An arginine one residue from the end of the chain marked one edge of the binding site on this target, a multiubiquitin domain-containing protein from the Burkholderia cepacia complex. The site ran from that basic tail across exposed strands to a cluster of acidic side chains. The binder was a helical miniprotein of 74 residues.

Target sequence: MNQTGTEAAETLRPEQHKVYVNTEEKIVEGKFLAFQEVVKLAFPDGPFGDRIVYSVLYHYEHETQEYTLDKGQKVEVRNGMVFDVDNADRS

Starting binder: NSELEKEYRKKKRKVLNLIQIIKQLIEELIEKGDKEAIEDIKKFIEELIEAIKELIEVIKEYIEELIEEILENQ

This is the structural model for those sequences.
């Protein structure tokens, strides 16, 4: 079985949303995404630590306005949201 | 045109990302007295200046194309 054939089905549940994180399609559950959740979606293996800072930007589907998702905050999830996550090493 | 618009959005996102990083470091300096953040802030300010220069170059290209389009329609 290949994973692509099964993924073509339209199986989104009411609490499931399709978003894009650094161009990768993700299916998320729930009404909100917290800053750390978005970071983990983009960089599941890190790097993490006191010397690593992350930035999270997002925009809504078909819109040009960019928004920031600040550390310690969360955003209401909507289908088609596009997240841009970057990191920097302070050292 | 749409290629310049994509480049504008890309350069704008870079600027916004750097501002968010600098903001976090400033908060750490104020909240925790982390004086090492000062050198980090200086580093990221230099990167922000370069990102702004790149954004300005894209804006200049867009304006030049707009002016050319206006002149061609006269």
């Amino acid at each position: 079985m290949n994973q692509t054939g099964t993924e073509a089905a339209e199986t989104l549940r009411p609490e499931q949303h399709k978003v894009y994180v650094n161009t990768e399609e993700k299916i998320v559950e729930g009404k909100f995404l917290a800053f750390q959740e978005v970071v983990k979606l983009a960089f599941p293996d890190g790097p993490f630590g006191d010397r690593i800072v992350y930035s999270v930007l997002y925009h809504y589907e078909h819109e040009t306005q960019e928004y920031t998702l600040d550390k310690g905050q969360k955003v209401e999830v909507r289908n088609g949201m596009v997240f841009d996550v970057d990191n920097a090493d302070r050292s | 045109n749409s290629e310049l618009e994509k480049e504008y959005r890309k350069k704008k996102r870079k600027v916004l990302n750097l501002i968010q990083i600098i903001k976090q470091l400033i908060e750490e300096l104020i909240e925790k007295g982390d004086k090492e953040a000062i050198e980090d802030i200086k580093k990221f300010i230099e990167e922000l200046i370069e990102a702004i220069k790149e954004l300005i170059e894209v804006i200049k290209e867009y304006i030049e194309e707009l002016i050319e389009e206006i002149l061609e329609n006269q």

All structures were computer models, and every effect on binding was predicted from them, not measured. Each variant was compared with the reference, the best design up to that point. Residues named here with numbers below 50 belong to the binder, and the rest to the target. The binder's first helix (positions 5 to 28 here) lay across the strands, while its second (36 to 44) faced the tail arginine, R90, and nearby R51.

The first variant swapped L to Q at position 25 and D to W at position 34. L25 had rested against the target's R90, and loop residue D34 had formed a salt bridge with it. The predicted effect was negative. No reliable pose emerged, perhaps because R90 lost both a nonpolar neighbour and a charge partner.

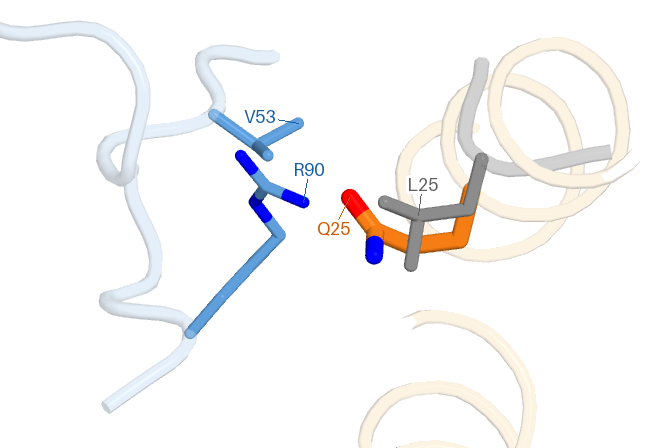
L to Q at position 25 beside V53 and R90, with the old side chain gray, the new one orange and target residues blue. Each close-up shows one of several predicted models, with close polar atoms joined by dashes; only those that persist from model to model count as bonds in the text.

Variant 2 swapped R to K at position 9, L to Q at 16 and E to D at 28. R9 had engaged the target's H59, E63, T64 and E66, L16 had covered L57 and E66, and E28 had grazed R90. Predicted binding hardly moved. Q16 kept L57, D28 still grazed R90, and K9 held nothing steadily, suggesting that R9's network was dispensable.

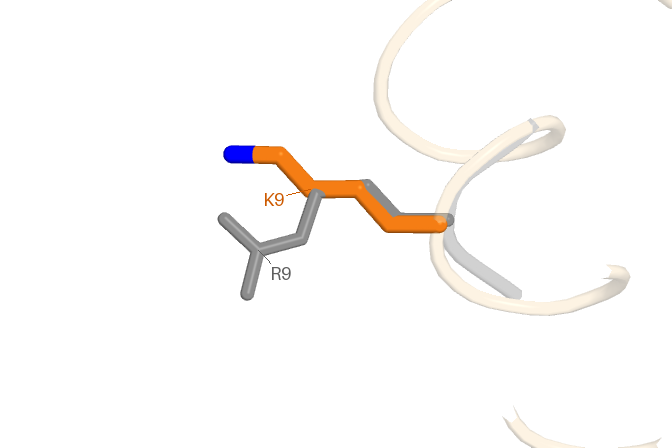
R to K at position 9, with the old binder overlaid on the new pose and no target residue near enough to draw.

Variant 3 combined E to P at position 28, near R90, with D to E at 40 and F to L at 44. D40 had paired with R51 and R90, and F44 had leaned on A88. This was expected to be a weaker binder, and it could not be placed with confidence. Proline may have disturbed the helix, or leucine covered A88 poorly.

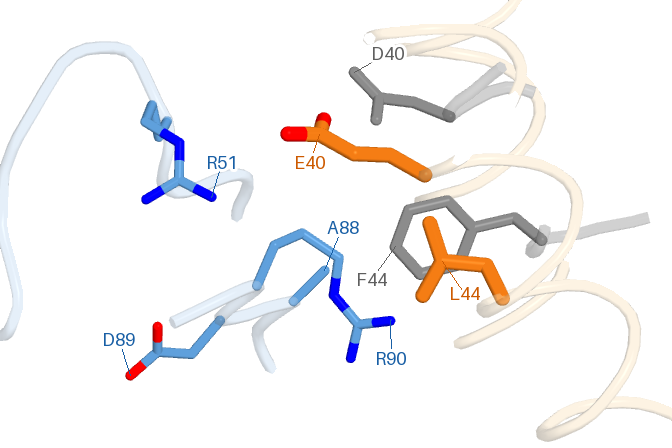
D to E at position 40 and F to L at 44, with R51, A88, D89 and R90.

Variant 4 changed R to K at position 9, by H59 and E66, and L to K at 25, against R90. The predicted effect was negative, with no dependable pose. Since K9 had been tolerated earlier, the likelier cause was a positive charge beside R90.

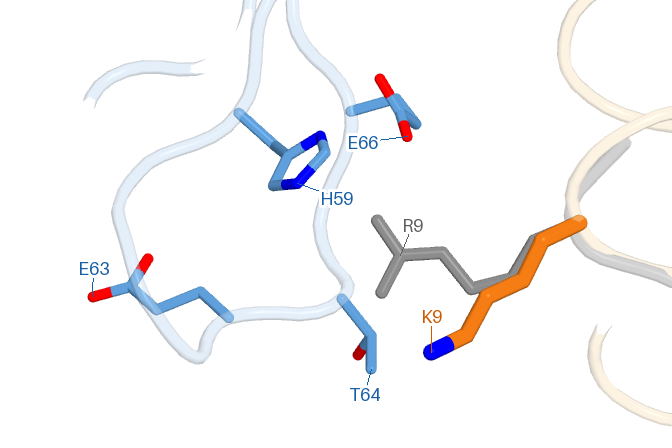
R to K at position 9, overlaid on the reference pose, with H59, E63, T64 and E66.

Variant 5 swapped Q to H at position 20 and I to L at 21. Q20 had touched S55 and hydrogen-bonded to the backbone of V56 and L69, while I21 had sat on V53. The predicted effect was neutral. H20 bonded to S55 and D70 instead, and L21 spread over V53, Y54 and S55, apparently an even trade.

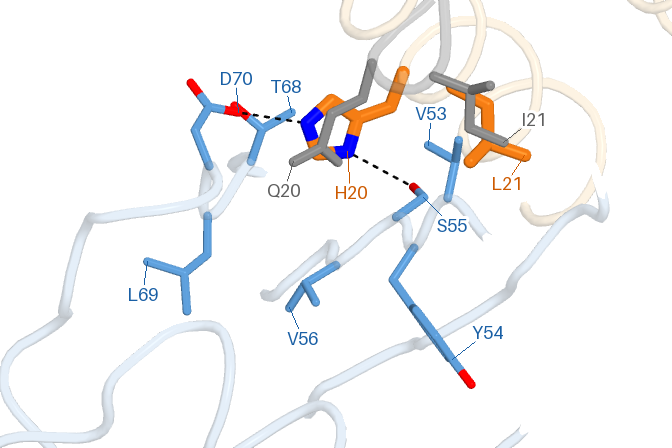
Q to H at position 20 and I to L at 21, among V53 to V56 and T68 to D70.

In variant 6, K to R at position 14, which had no lasting contact, accompanied L to M at 25, against R90. Binding was expected to stay about level. R14 reached the target's D86, and M25 kept the R90 contact, as suits a flexible, nonpolar side chain.

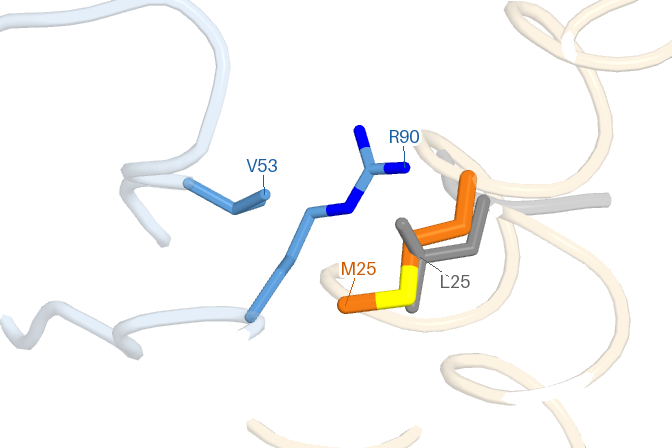
L to M at position 25, with V53 and R90.

Variant 7 swapped R to P at position 9, Q to R at 20 and F to Y at 44. The old residues had met the region around H59, the strand at S55, and A88, respectively. A weaker binder was expected. The pose was unresolved, and the helix-breaking proline, new charge or added hydroxyl could each have contributed.

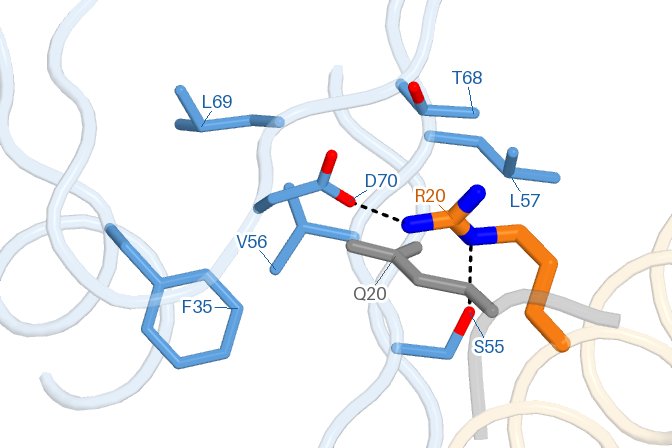
Q to R at position 20, with neighbours including S55, V56, L69 and D70.

Variant 8 took R to W at position 13 and E to A at 36. R13 had lain across L57 and E66 and paired with D84, and E36 had paired with R51. The predicted effect was neutral. A36 lost its partner, while W13 covered the old patch plus H59 and hydrogen-bonded to E66, perhaps making up for the missing charge.

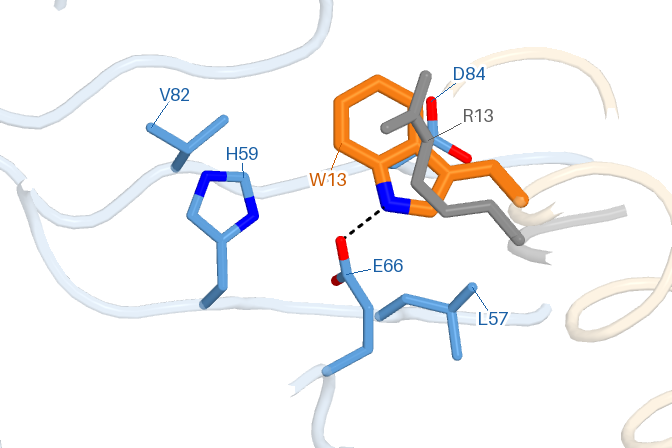
R to W at position 13, with L57, H59, E66, V82 and D84.

Variant 9 changed E to M at position 28 and A to G at 37, both formerly just brushing R90. No real change in binding was predicted. M28 skimmed D50, R51 and V53, and G37 made no stable contact, consistent with both lying at the rim.

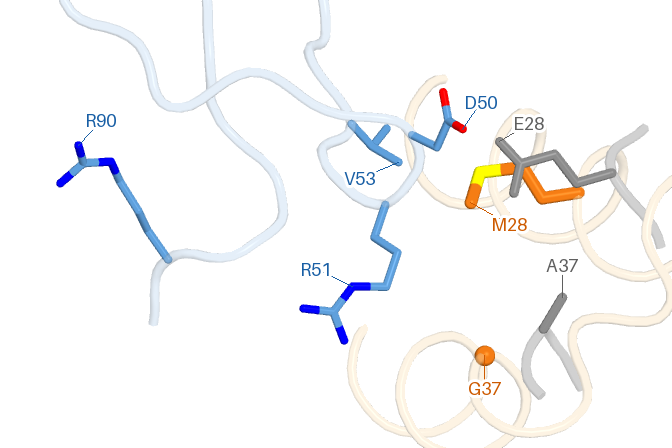
E to M at position 28 and A to G at 37, with D50, R51, V53 and R90.

Variant 10 swapped E to D at position 5, which had no steady partner, R to Q at 9, by H59 and E66, and D to E at 40, between R51 and R90. Predicted binding was much the same. D5 and Q9 held nothing, while E40 kept both salt bridges, so either acid seemed to fit.

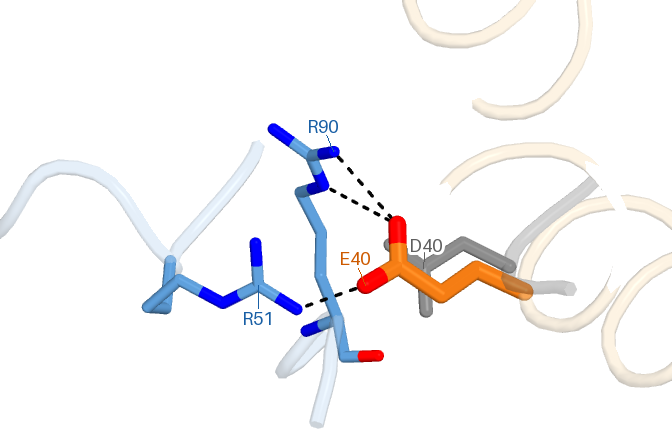
D to E at position 40, with R51 and R90.

Variant 11 joined K to A at position 14, largely free of the target, with L to K at 25, on R90. It was expected to be a weaker binder and gave no trustworthy pose. K14 had had little to lose, which again pointed to repulsion between K25 and R90.

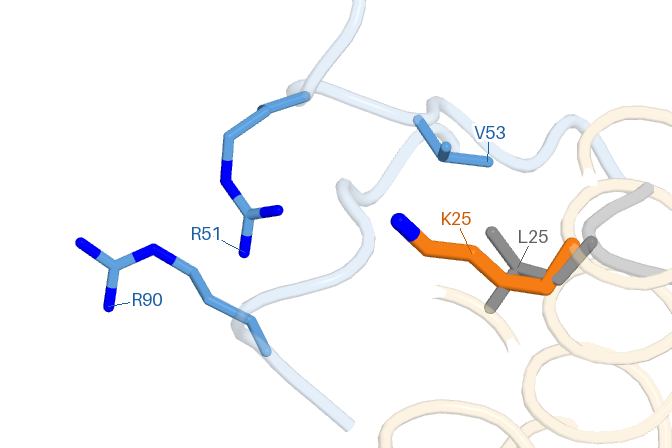
L to K at position 25, with R51, V53 and R90.

Variant 12 paired R to W at position 13, over L57, E66 and D84, with D to E at 40, the partner of R51 and R90. The predicted effect was again neutral. W13 touched H59, E66, V82 and D84, and E40 held both arginines, so each swap appeared to be an adequate substitute.

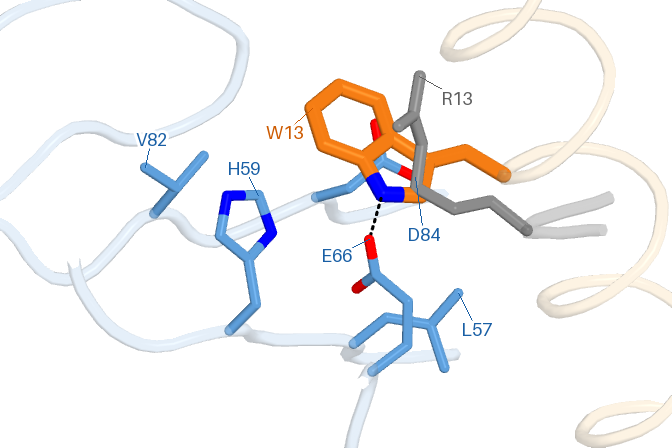
R to W at position 13, shown with L57, H59, E66, V82 and D84.

Variant 13 swapped R to K at position 13, the partner of D84, and E to M at 28, which had grazed R90. It was expected to be a stronger binder and became the reference. K13 kept the salt bridge, M28 settled against R90, and the binder's I21 and Q24 gained A88 and K71. Closer packing may have helped, though M28 had brought no gain in variant 9.

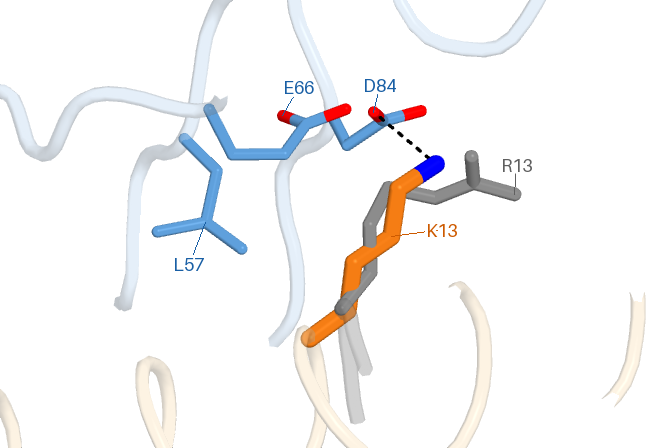
R to K at position 13, with L57, E66 and D84.

Variant 14 changed E to Y at position 36, which had paired with R51, and F to I at 44, on A88. The predicted effect was negative, and the pose was uncertain. Alanine had been tolerated at 36, so tyrosine's bulk or the loss of F44's ring seemed likelier causes than the lost charge.

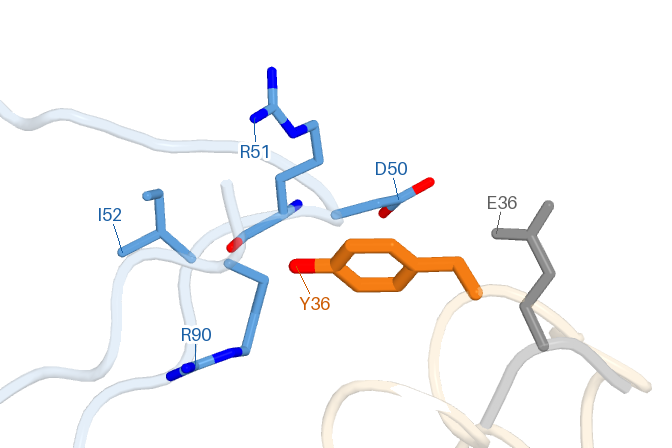
E to Y at position 36, with D50, R51, I52 and R90.

Variant 15 swapped Q to I at position 20, L to F at 25 and D to E at 40. Q20 had hydrogen-bonded to S55, D70 and the target backbone, and the other two had touched R90. A weaker binder was expected, with no convincing pose. Isoleucine could not supply those bonds, and phenylalanine may have crowded R90.

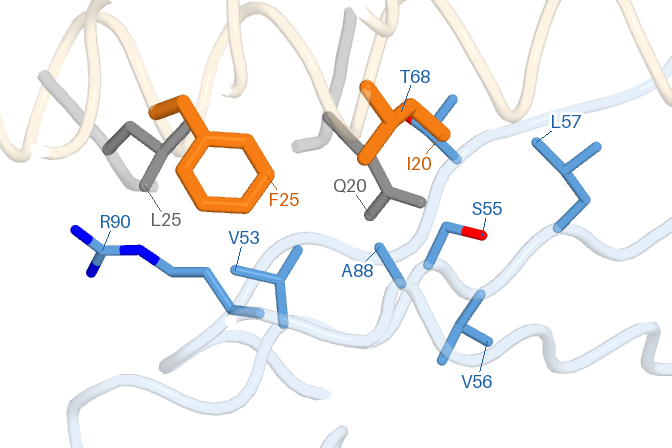
Q to I at position 20 and L to F at 25, with neighbours including V53, S55, T68 and R90.

Variant 16 swapped N to H at position 17, which had bonded to S55, and D to E at 40, then paired with R90. The predicted effect was strongly positive, and this became the reference. H17 hydrogen-bonded to both S55 and D84 and lay against L57, V85 and D86, while E40 paired with R51. The ring's bridging of two strands probably mattered most, as earlier E40 variants had shown no gain, but it was never tested alone.

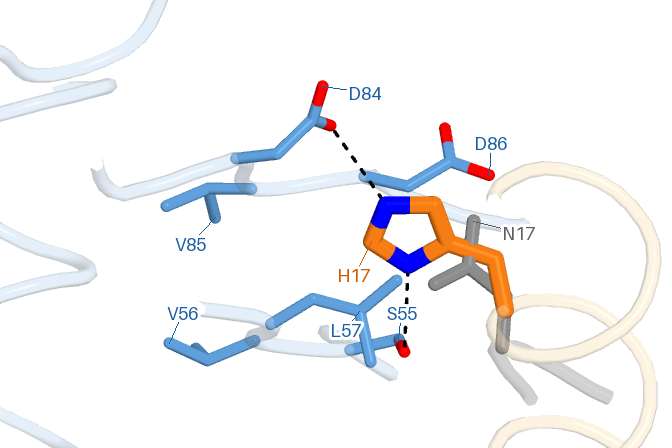
N to H at position 17, with S55 to L57 and D84 to D86.

Variant 17 changed E to D at position 5, still without a partner, and Q to R at 20, which then touched T68 and bonded to D70. It was expected to be a much weaker binder. R20 kept T68 and formed a salt bridge with D70, so the contacts did not explain the drop. D5's earlier tolerance cast suspicion on the arginine.

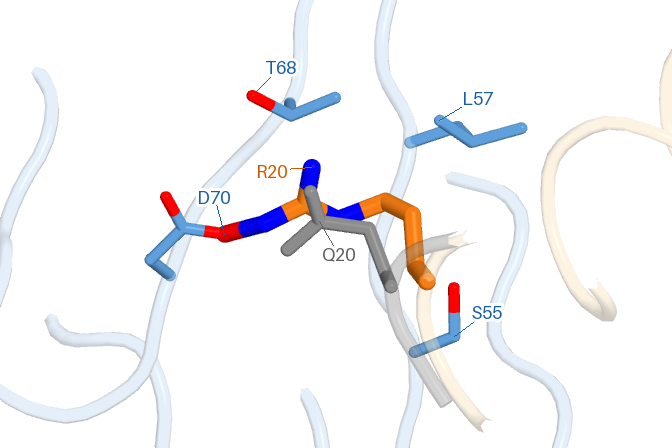
Q to R at position 20, with S55, L57, T68 and D70.

Variant 18 restored K to R at position 13 and M to E at 28, and added A to L at 37. K13 had paired with D84, M28 had rested on R51 and V53, and A37 had grazed R51. The predicted effect was positive, and all three were kept. R13 bridged E66 and D84, E28 paired with R90, and L37 only brushed R90. The binder's K14 also reached D86. Better charge pairing may have been responsible, although no swap was isolated.

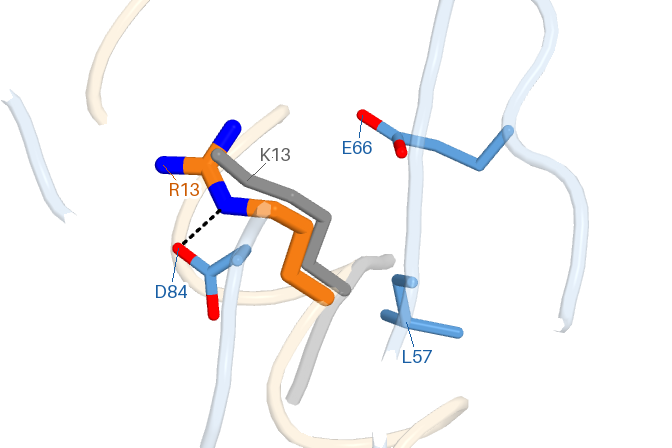
K to R at position 13, with L57, E66 and D84.

Variant 18 was the best overall, expected to be a far stronger binder than the start, with a confidently modelled interface. It differed only by H17, L37 and E40.

Final binder: NSELEKEYRKKKRKVLHLIQIIKQLIEELIEKGDKELIEEIKKFIEELIEAIKELIEVIKEYIEELIEEILENQ

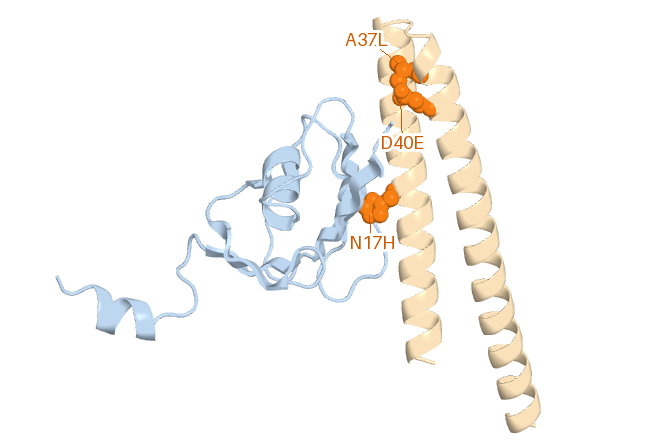
The final complex, with the target pale blue, the binder pale orange and side chains changed from the start as orange spheres.

The predictions favored a first helix with histidine at 17 spanning the target's S55 and D84, a long basic residue at 13 facing E66 and D84, and nonpolar cover for L57 and V53 from 16 and 21. Position 20 suited a neutral hydrogen-bonder, glutamine or histidine. Around R90 and R51, they favored leucine or methionine at 25, an acid at 40 and, in the final context, glutamate at 28, with phenylalanine at 44 on A88. Position 9 was forgiving despite its contacts. Lysine at 25 and arginine at 20 were the clearest things to avoid. Helical prolines, glutamine or phenylalanine at 25, isoleucine at 20, loss of D34, tyrosine at 36 and replacements of F44 appeared only in variants predicted to be weaker, though always alongside other suspect swaps.